Interviewer: Which surface of the target does this minibinder cover?

Designer: An exposed strand and its neighbouring loops on a DUF427 domain-containing protein from Caulobacter mirabilis. All the structures and binding changes here are computed predictions, not laboratory measurements.

Interviewer: The target's sequence is: MGRRALRDGRFAMSQVGSRFSLSAVPGRVRVLFEGHEVADSARTLALTETGRKPVFYFPREDVQMSVLKANGHVTINADLGRAAWFTIMRDAKIVEDVAWAYDQPIGEAELIAGYVSFRPEHVEFETEGLVNPVLHVPPMDPPYAD

The starting binder, 67 residues long, is: SPEWVRRLAGVLLLMPGEYDLTELEKTVTEMLRKGDRTAQQLMAALERGDVEAAKAATREIIRRAQQ

Predicted structure:
């Protein structure tokens, strides 16, 4: 109940409840890029935005960051904050915008600060069975995302 | 990252939805090069901190890009 239970100032502009939920994913989740493991975590979080399917977020220390290069692409989500994007470079393969991270997420999304997520069309997820990954990918084109 | 882009990111956080800031930066830069009045209005609003004017200019730029 933390900050949501406290009285906002009379001029505070935050008038909406959470537009998302976070939950721990039971068991291990692995991420494979063309058969190579790029993440393996027992501390994966699933973020579910209202009306969207859950997205897996991995602690950065459980991700093979040496194959990911921040590429300067940025998207803004009003509920989560500013996402930075990564290109994967492995075995002469270069795929842009494979992964993203919210380094300074806002509000209750602070739990995923620095966590990394992956586009499902470029990776495979291996789970221990309780939550199927279903992903919302932030828009990559101008915010014409409808 | 130019200061106006950082200010635009702040405005986008106050607008519902998801936005590609990098593509917006490219679009606004091209519009400014062409003398576009709406892009000029956005820049002026960001400079003076006029959030509502910045939101309005941003919405118009987005609307036009979807045509």
């Amino acid at each position: 109940m933390g900050r949501r239970a406290l009285r906002d100032g009379r001029f505070a502009m935050s008038q909406v409840g959470s537009r998302f939920s976070l939950s721990a994913v039971p068991g291990r989740v692995r991420v494979l890029f063309e058969g190579h493991e790029v993440a393996d975590s027992a501390r994966t979080l699933a973020l579910t935005e209202t009306g969207r399917k859950p997205v897996f977020y991995f602690p950065r220390e459980d991700v093979q960051m040496s194959v990911l290069k921040a590429n300067g692409h940025v998207t803004i989500n009003a509920d989560l904050g500013r996402a930075a994007w990564f290109t994967i470079m492995r075995d002469a393969k270069i795929v842009e915008d494979v992964a993203w991270a919210y380094d300074q997420p806002i509000g209750e999304a602070e739990l995923i600060a620095g966590y990394v997520s992956f586009r499902p069309e470029h990776v495979e997820f291996e789970t221990e069975g309780l939550v199927n990954p279903v992903l919302h990918v932030p828009p990559m084109d101008p915010p014409y995302a409808d | 990252s130019p200061e106006w882009v950082r200010r635009l990111a702040g405005v986008l956080l106050l607008m519902p939805g998801e936005y590609d800031l990098t593509e917006l930066e490219k679009t606004v830069t091209e519009m400014l090069r062409k003398g576009d009045r709406t892009a000029q209005q956005l820049m002026a609003a960001l400079e003076r901190g006029d959030v509502e004017a910045a939101k309005a200019a941003t919405r118009e730029i987005i609307r036009r890009a979807q045509q």

How do they meet?

Designer: Binder residues Gly17, Tyr19, Leu21 and Thr22 form backbone hydrogen bonds with the target's Ala78, Ile76 and Val74, much as strands pair in a sheet. The binder's Leu12, Leu13 and Leu21 gather around target Ile76, and its Glu18 forms a salt bridge with target Arg52.

Interviewer: Binder Tyr19 pairs with target Ile76, and binder Thr22 hydrogen-bonds to the target backbone at Gly72 and Val74. Is binding lower or higher after Y19V/T22E?

Designer: Far lower, by prediction. The mutant has no reliable placement on the target. Glutamate lacks threonine's hydrogen-bond-donating hydroxyl, a plausible cause, though the valine may contribute.

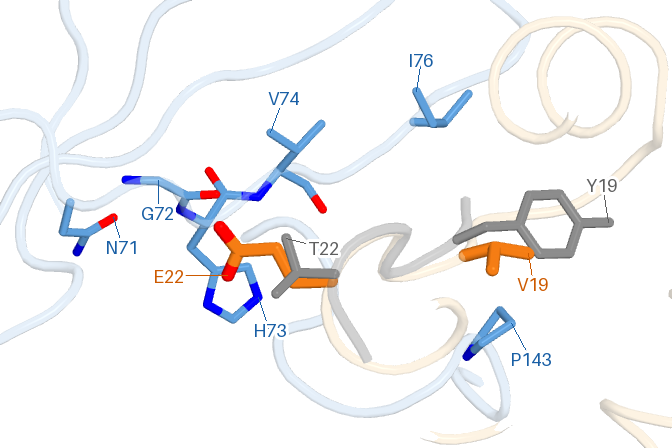
Y19V/T22E overlaid near target Gly72, His73, Val74 and Ile76, with old side chains gray, new ones orange and target residues blue. Here and below, any dashes link polar atoms that lie close in one sampled model; a bond that most other predictions lack is treated as absent in the text.

Interviewer: Binder Met15 grazes target Ala78, while binder Glu18 bonds with target Arg52 and Asn77. Say whether M15L/E18Q raises binding.

Designer: It doesn't; predicted binding drops sharply, and no dependable complex emerges. Neutral glutamine cannot form the salt bridge, which may outweigh any relief from repulsion by nearby target Glu49. The two edits aren't separated, however.

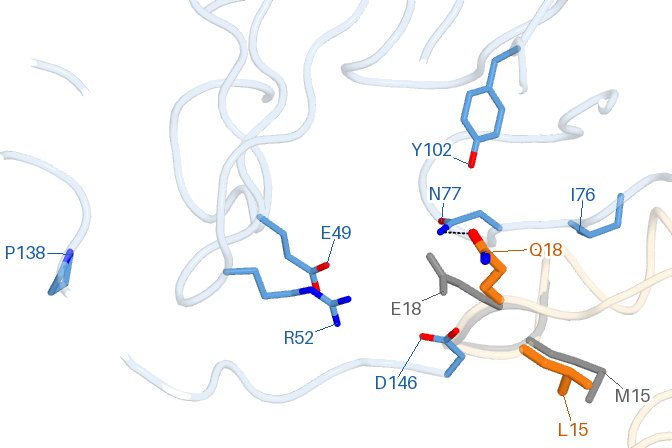
M15L/E18Q with target Glu49, Arg52 and Asn77.

Interviewer: Asp20 in the binder's strand hydrogen-bonds to target His73, and the adjacent Leu21 rests on target Val74 and Ile76. Tell me whether D20N/L21I affects binding.

Designer: It seems to: modelled binding weakens greatly, and the binder's position becomes uncertain. Removing a charge or moving a side-chain branch nearer the backbone may be too much for this closely paired segment.

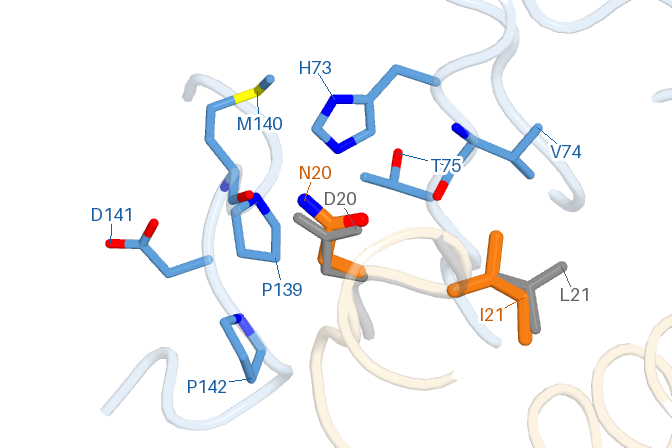
D20N/L21I overlaid near target His73, Val74 and Thr75.

Interviewer: Leu13, in the binder's first helix, lies against target Ile76 and Gly81, and binder Glu18 reaches target Arg52. I wonder whether L13M/E18D makes a weaker binder.

Designer: Not weaker, just about equivalent in prediction, so the starting design remains the current lead. Methionine adds contact with target Ala78, and aspartate keeps the bonds to Arg52 and Asn77. The binder shifts, losing hydrogen bonds to target Ala78 and Gly72, so gains and losses may cancel.

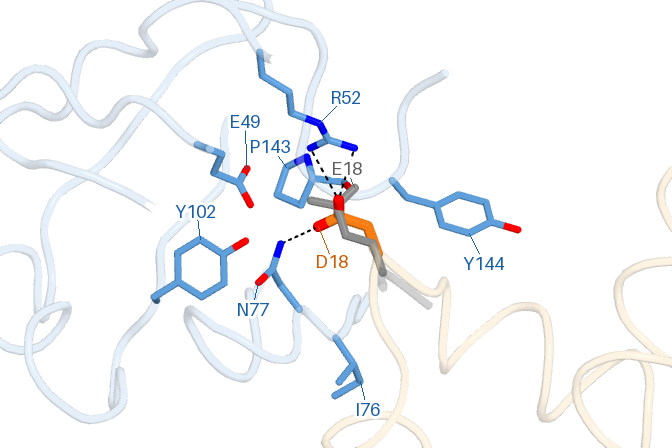
E18D with target Glu49, Arg52, Asn77 and Tyr144.

Interviewer: Glu23 and Gln41, in the binder's second and third helices, make no lasting target contact. Can you tell me whether E23K/Q41E damages the interface?

Designer: No, it is predicted to benefit binding, and this mutant becomes the current lead. Lys23 brushes target Tyr144 and Asp146, while Glu41 stays out of contact. A positive charge may suit the target's acidic end, but contacts this faint explain little.

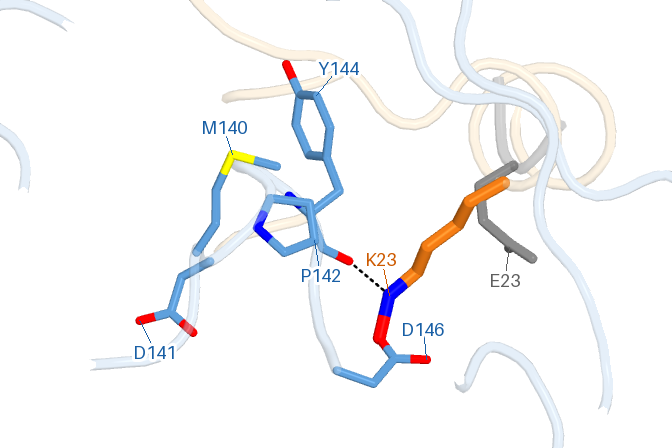
E23K with target Asp141, Tyr144 and Asp146.

Interviewer: Binder Leu13 covers target Ile76 and Gly81, and binder Thr22 bonds to target Gly72 and Val74. Is binding lower or higher after L13Y/T22I?

Designer: Much lower, as computed. The binder sits differently, with Tyr13 near target Ala24 and Arg43, and Ile22 against target Phe20, Leu22 and Glu108. Added bulk at one position and a missing hydroxyl at the other probably disfavor the original arrangement.

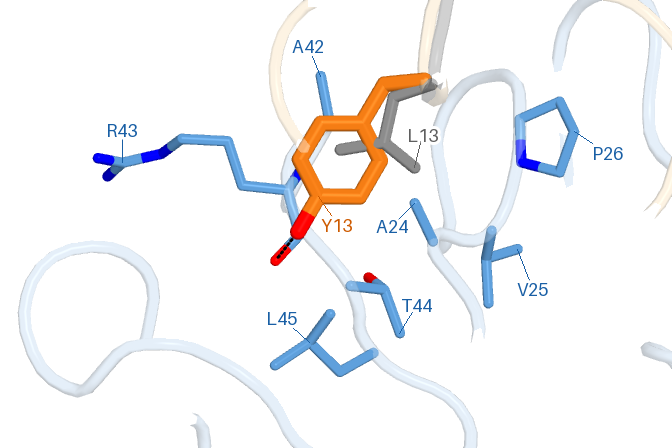
L13Y in an overlay with target Ala24, Arg43, Thr44 and Leu45.

Interviewer: Pro16, in the binder loop before the strand, skims target Ala78, and binder Leu13 meets target Ile76. Say whether L13M/P16A raises binding.

Designer: It doesn't; expected binding falls steeply. Met13 adds target Ala78 and Ile106, and Ala16 still skims Ala78, but the binder shifts and its Glu18 loses the salt bridge. Methionine is tolerated alongside E18D, so I suspect the alanine or the combination.

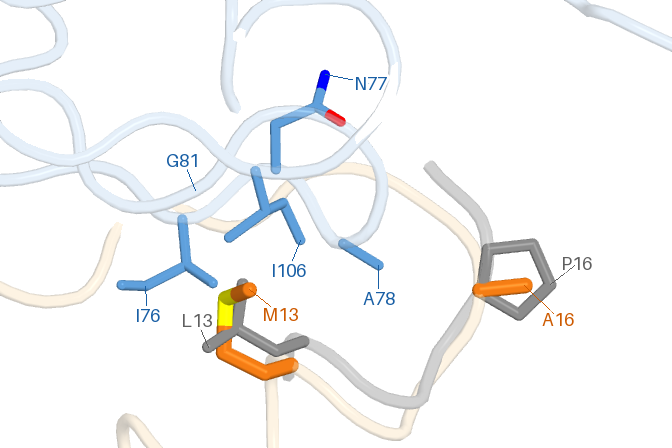
L13M/P16A with target Ile76, Ala78, Gly81 and Ile106.

Interviewer: Arg6, in the binder's first helix, has no stable target partner, and Gln66, in its fourth, lightly touches target Pro143 and Tyr144. Would R6D/Q66R damage the interface?

Designer: No, predicted binding benefits, and both edits join the current lead. Asp6 forms a salt bridge with target Arg82, Arg66 only grazes Tyr144, and binder Thr27 gains a hydrogen bond to that tyrosine. Placing an opposite charge near Arg82 is an appealing explanation, though neither edit appears alone.

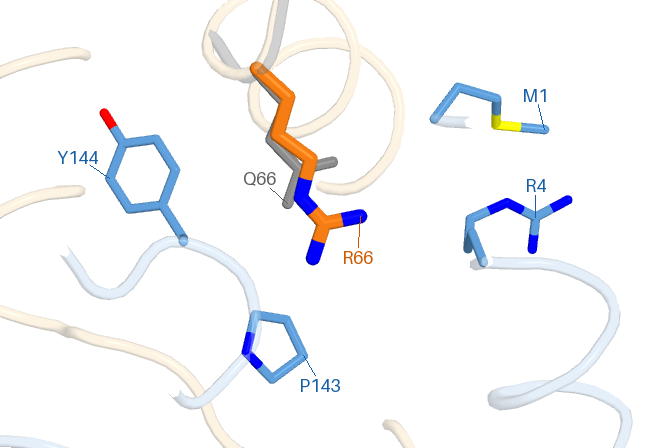
Q66R in an overlay with target Pro143 and Tyr144.

Interviewer: Binder Tyr19 pairs with target Ile76, and Thr27, in the binder's second helix, bonds to target Tyr144. I wonder whether Y19N/T27E weakens binding.

Designer: Yes, it is a weaker binder in the prediction. Asn19 preserves the backbone pairing, but Glu27 has no lasting target contact. The lost hydrogen bond could matter, as could asparagine's poorer fit to strand geometry.

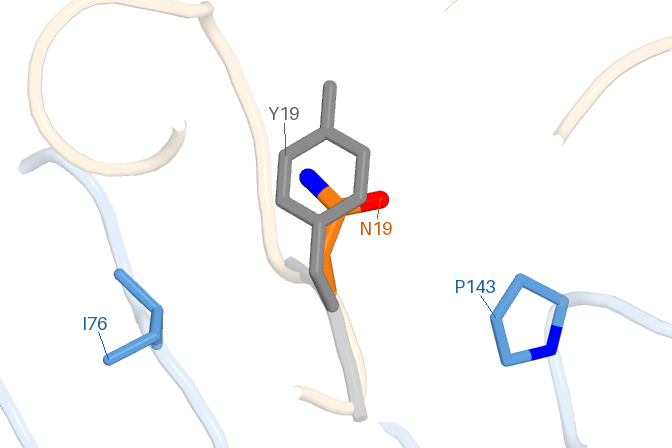
Y19N with target Ile76 and Pro143.

Interviewer: Binder Leu13 sits on target Ile76, while binder Asp20 now touches target His73, Thr75 and Tyr144. Can you tell me whether L13M/D20E harms the interface?

Designer: Yes, modelled binding suffers badly. Met13 again reaches target Ala78 and Ile106. Glu20 keeps the His73 hydrogen bond but leans on target Met140 and Asp141, and binder Thr27 loses its bond. The longer acid may overshoot the space beside target Thr75.

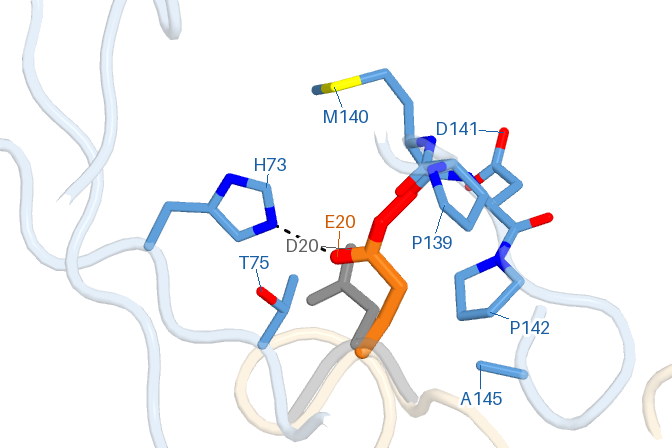
D20E with target His73, Thr75, Met140 and Asp141.

Interviewer: Binder Leu13 contacts target Ile76 and Gly81, and binder Lys23 now lies against target Tyr144. Is binding lower or higher after L13R/K23R?

Designer: Lower, by prediction. Arg13 retains only Ile76, Arg23 scarcely reaches Tyr144, and binder Thr27 and Ala65 lose that tyrosine. A long, charged side chain may be a poor substitute for leucine on a nonpolar patch.

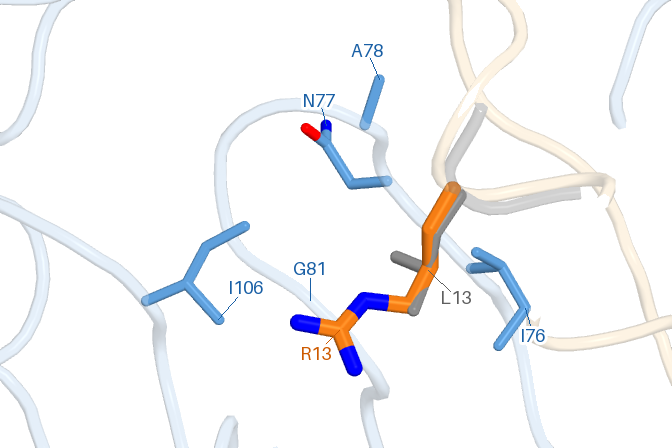
L13R with target Ile76, Gly81 and Ile106.

Interviewer: Gly17, in the binder's loop, bonds to the backbone of target Ala78, near where binder Leu13 covers Ile76. Say whether L13Q/G17S raises binding.

Designer: It doesn't; computed binding is far lower. Ser17 keeps the backbone bond and Gln13 adds a hydrogen bond to the backbone of target Asn77, yet binder Glu18 loses its bonds to Arg52 and Asn77. Replacing flexible glycine may misalign the neighbouring acid, although glutamine could also disturb it.

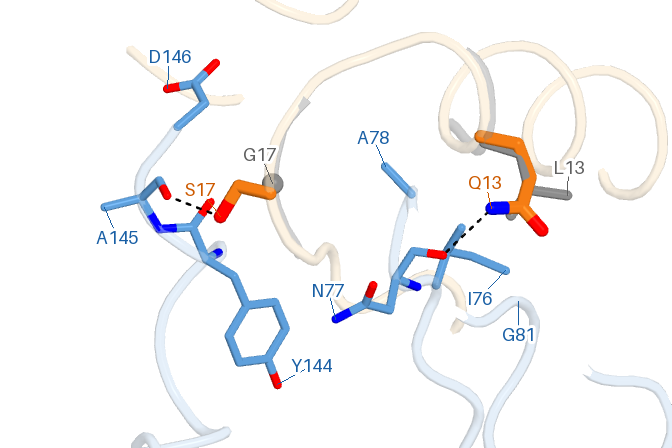
L13Q/G17S with target Ile76, Asn77, Ala78 and Gly81.

Interviewer: In the binder's second helix, Leu21 touches target Val74 and Ile76, and Leu24 touches target Tyr144. Tell me whether L21F/L24M affects binding.

Designer: It seems to: predicted binding weakens severely. Phe21 keeps the same partners, but Met24 loses contact. The binder also gives up its salt bridge to target Arg82, hydrogen bond to Asn77 and contact with Thr75. Perhaps the larger ring strains the surrounding fit.

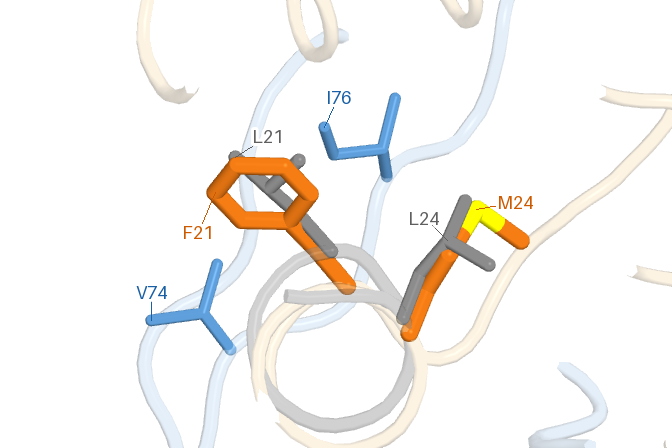
L21F/L24M in an overlay with target Val74 and Ile76.

Interviewer: Binder Leu13 rests on target Ile76 and Gly81, and binder Arg66 grazes target Tyr144. I wonder whether L13Y/R66L makes a weaker binder.

Designer: Yes, much weaker, as modelled. Tyr13 adds target Ile106 and a hydrogen bond to the Arg82 backbone, while Leu66 brushes target Pro142. However, binder Asp6 loses its salt bridge, and binder Leu24 and Ile62 leave Tyr144. Accommodating tyrosine may cost more than its new contacts repay.

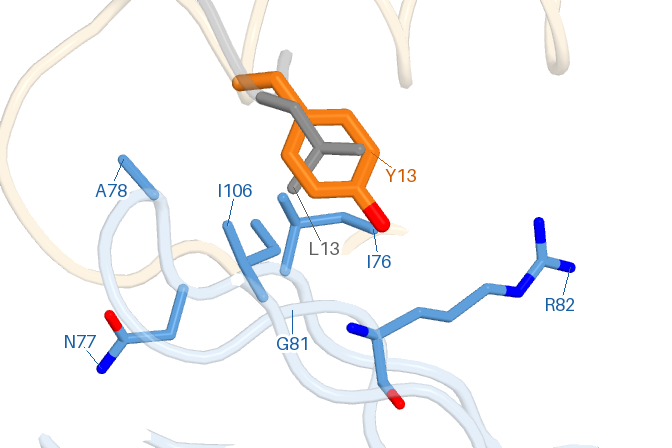
L13Y with target Ile76, Gly81, Arg82 and Ile106.

Interviewer: Along the binder's strand, Tyr19 pairs with target Ile76 and Asp20 bonds to target His73. Would Y19F/D20R damage the interface?

Designer: Yes, binding is expected to suffer. Phe19 keeps the pairing and adds target Pro143. Arg20 lies along target Thr75, Met140 and Tyr144 without bonding to His73, and binder Thr22 and Thr27 each lose a hydrogen bond. Arginine's length and reversed charge seem likelier culprits than the missing tyrosine hydroxyl.

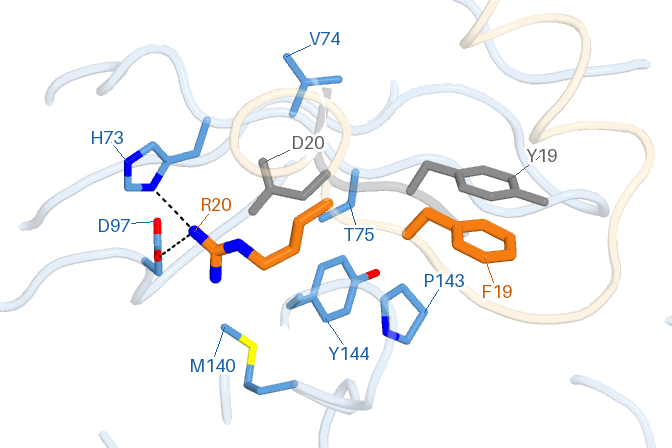
Y19F/D20R with target His73, Thr75, Pro143 and Tyr144.

Interviewer: Binder Asp20 nestles against target His73 and Thr75, while Arg63, in the binder's fourth helix, has no regular target partner. Is binding lower or higher after D20E/R63I?

Designer: Far lower, in the prediction. Glu20 still bonds to His73 but approaches negatively charged target Asp141, and binder Thr27 and Ala65 lose target Tyr144. Glutamate fares poorly here with different companion edits, suggesting that aspartate's short reach matters.

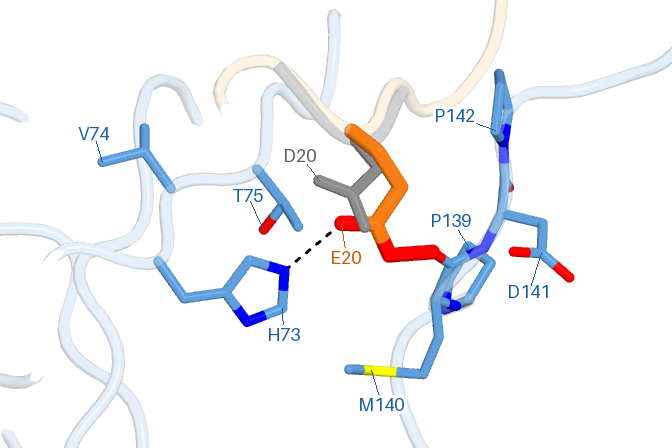
D20E with target His73, Met140, Asp141 and Pro142.

Interviewer: Gly10, in the binder's first helix, makes no consistent target contact, and binder Pro16 skims target Ala78. Say whether G10N/P16G raises binding.

Designer: It does, as computed, and this mutant becomes the current lead. Asn10 hydrogen-bonds to target Arg82, as does the backbone of binder Asp6, while Gly16 still only skims Ala78. Fuller engagement of the arginine, a more adaptable loop, or both could explain the gain.

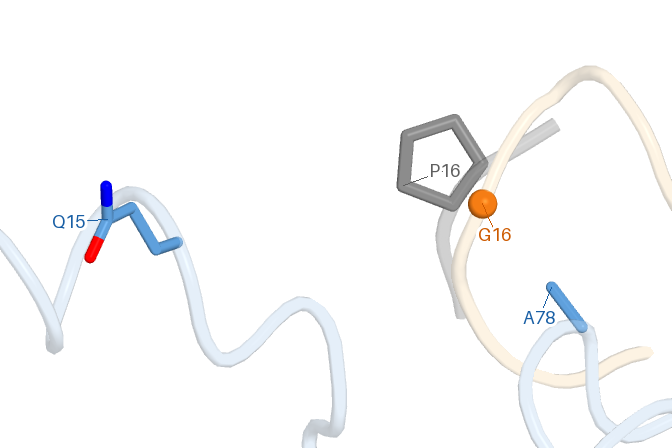
P16G with target Gln15 and Ala78.

Interviewer: Leu12, in the binder's first helix, presses on target Ile76, and binder Gly16 just reaches target Ala78. Tell me whether L12Y/G16Q affects binding.

Designer: It seems to: predicted binding weakens drastically. There is no trustworthy complex to inspect, so I can only suggest that tyrosine crowds Ile76 or that glutamine disfavors the loop's shape.

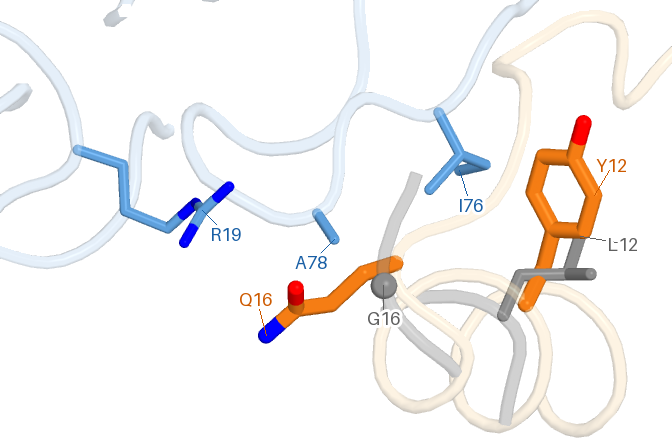
L12Y/G16Q overlaid near target Arg19, Ile76 and Ala78.

Interviewer: Which design comes out best overall?

Designer: The one carrying R6D/G10N/P16G/E23K/Q41E/Q66R. Its predicted binding is far better than the starting design's, and its interface is modelled with confidence. Its sequence is: SPEWVDRLANVLLLMGGEYDLTKLEKTVTEMLRKGDRTAQELMAALERGDVEAAKAATREIIRRARQ

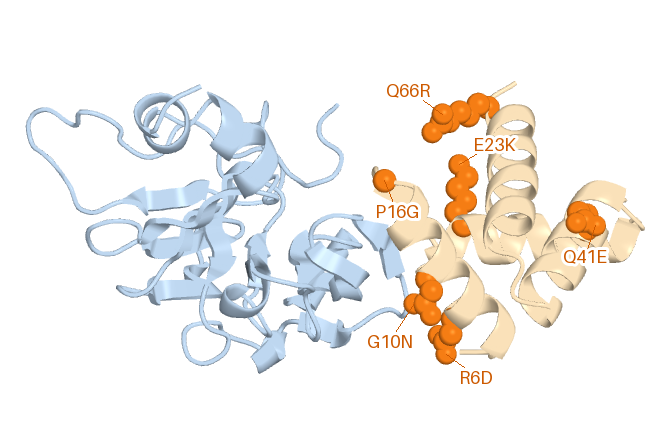
The whole final complex, with the target pale blue, the binder pale orange and side chains that differ from the start as orange spheres.

Interviewer: What does this target want from a binder?

Designer: The predictions favor backbone pairing between binder residues 17 to 22 and the target stretch from Val74 to Ala78. Along that binder segment they prefer an acid at 18 for target Arg52, a short aspartate at 20 for target His73, and threonine's hydroxyl at 22 for the target backbone.

They also favor leucines at binder positions 12, 13 and 21 around target Ile76, with Asp6 and Asn10 offering charge and hydrogen bonds to target Arg82. Glycines at 16 and 17 appear to suit the binder's loop, while its Lys23, Glu41 and Arg66 have no clear role in the final contacts.

Because the edits come in pairs, individual preferences remain inferences. Still, the predictions argue against aromatic rings in place of those leucines, polar side chains at 13, longer ones at 20, and neutralizing the strand's acids. An added contact seems of little use when it displaces the bonds around it.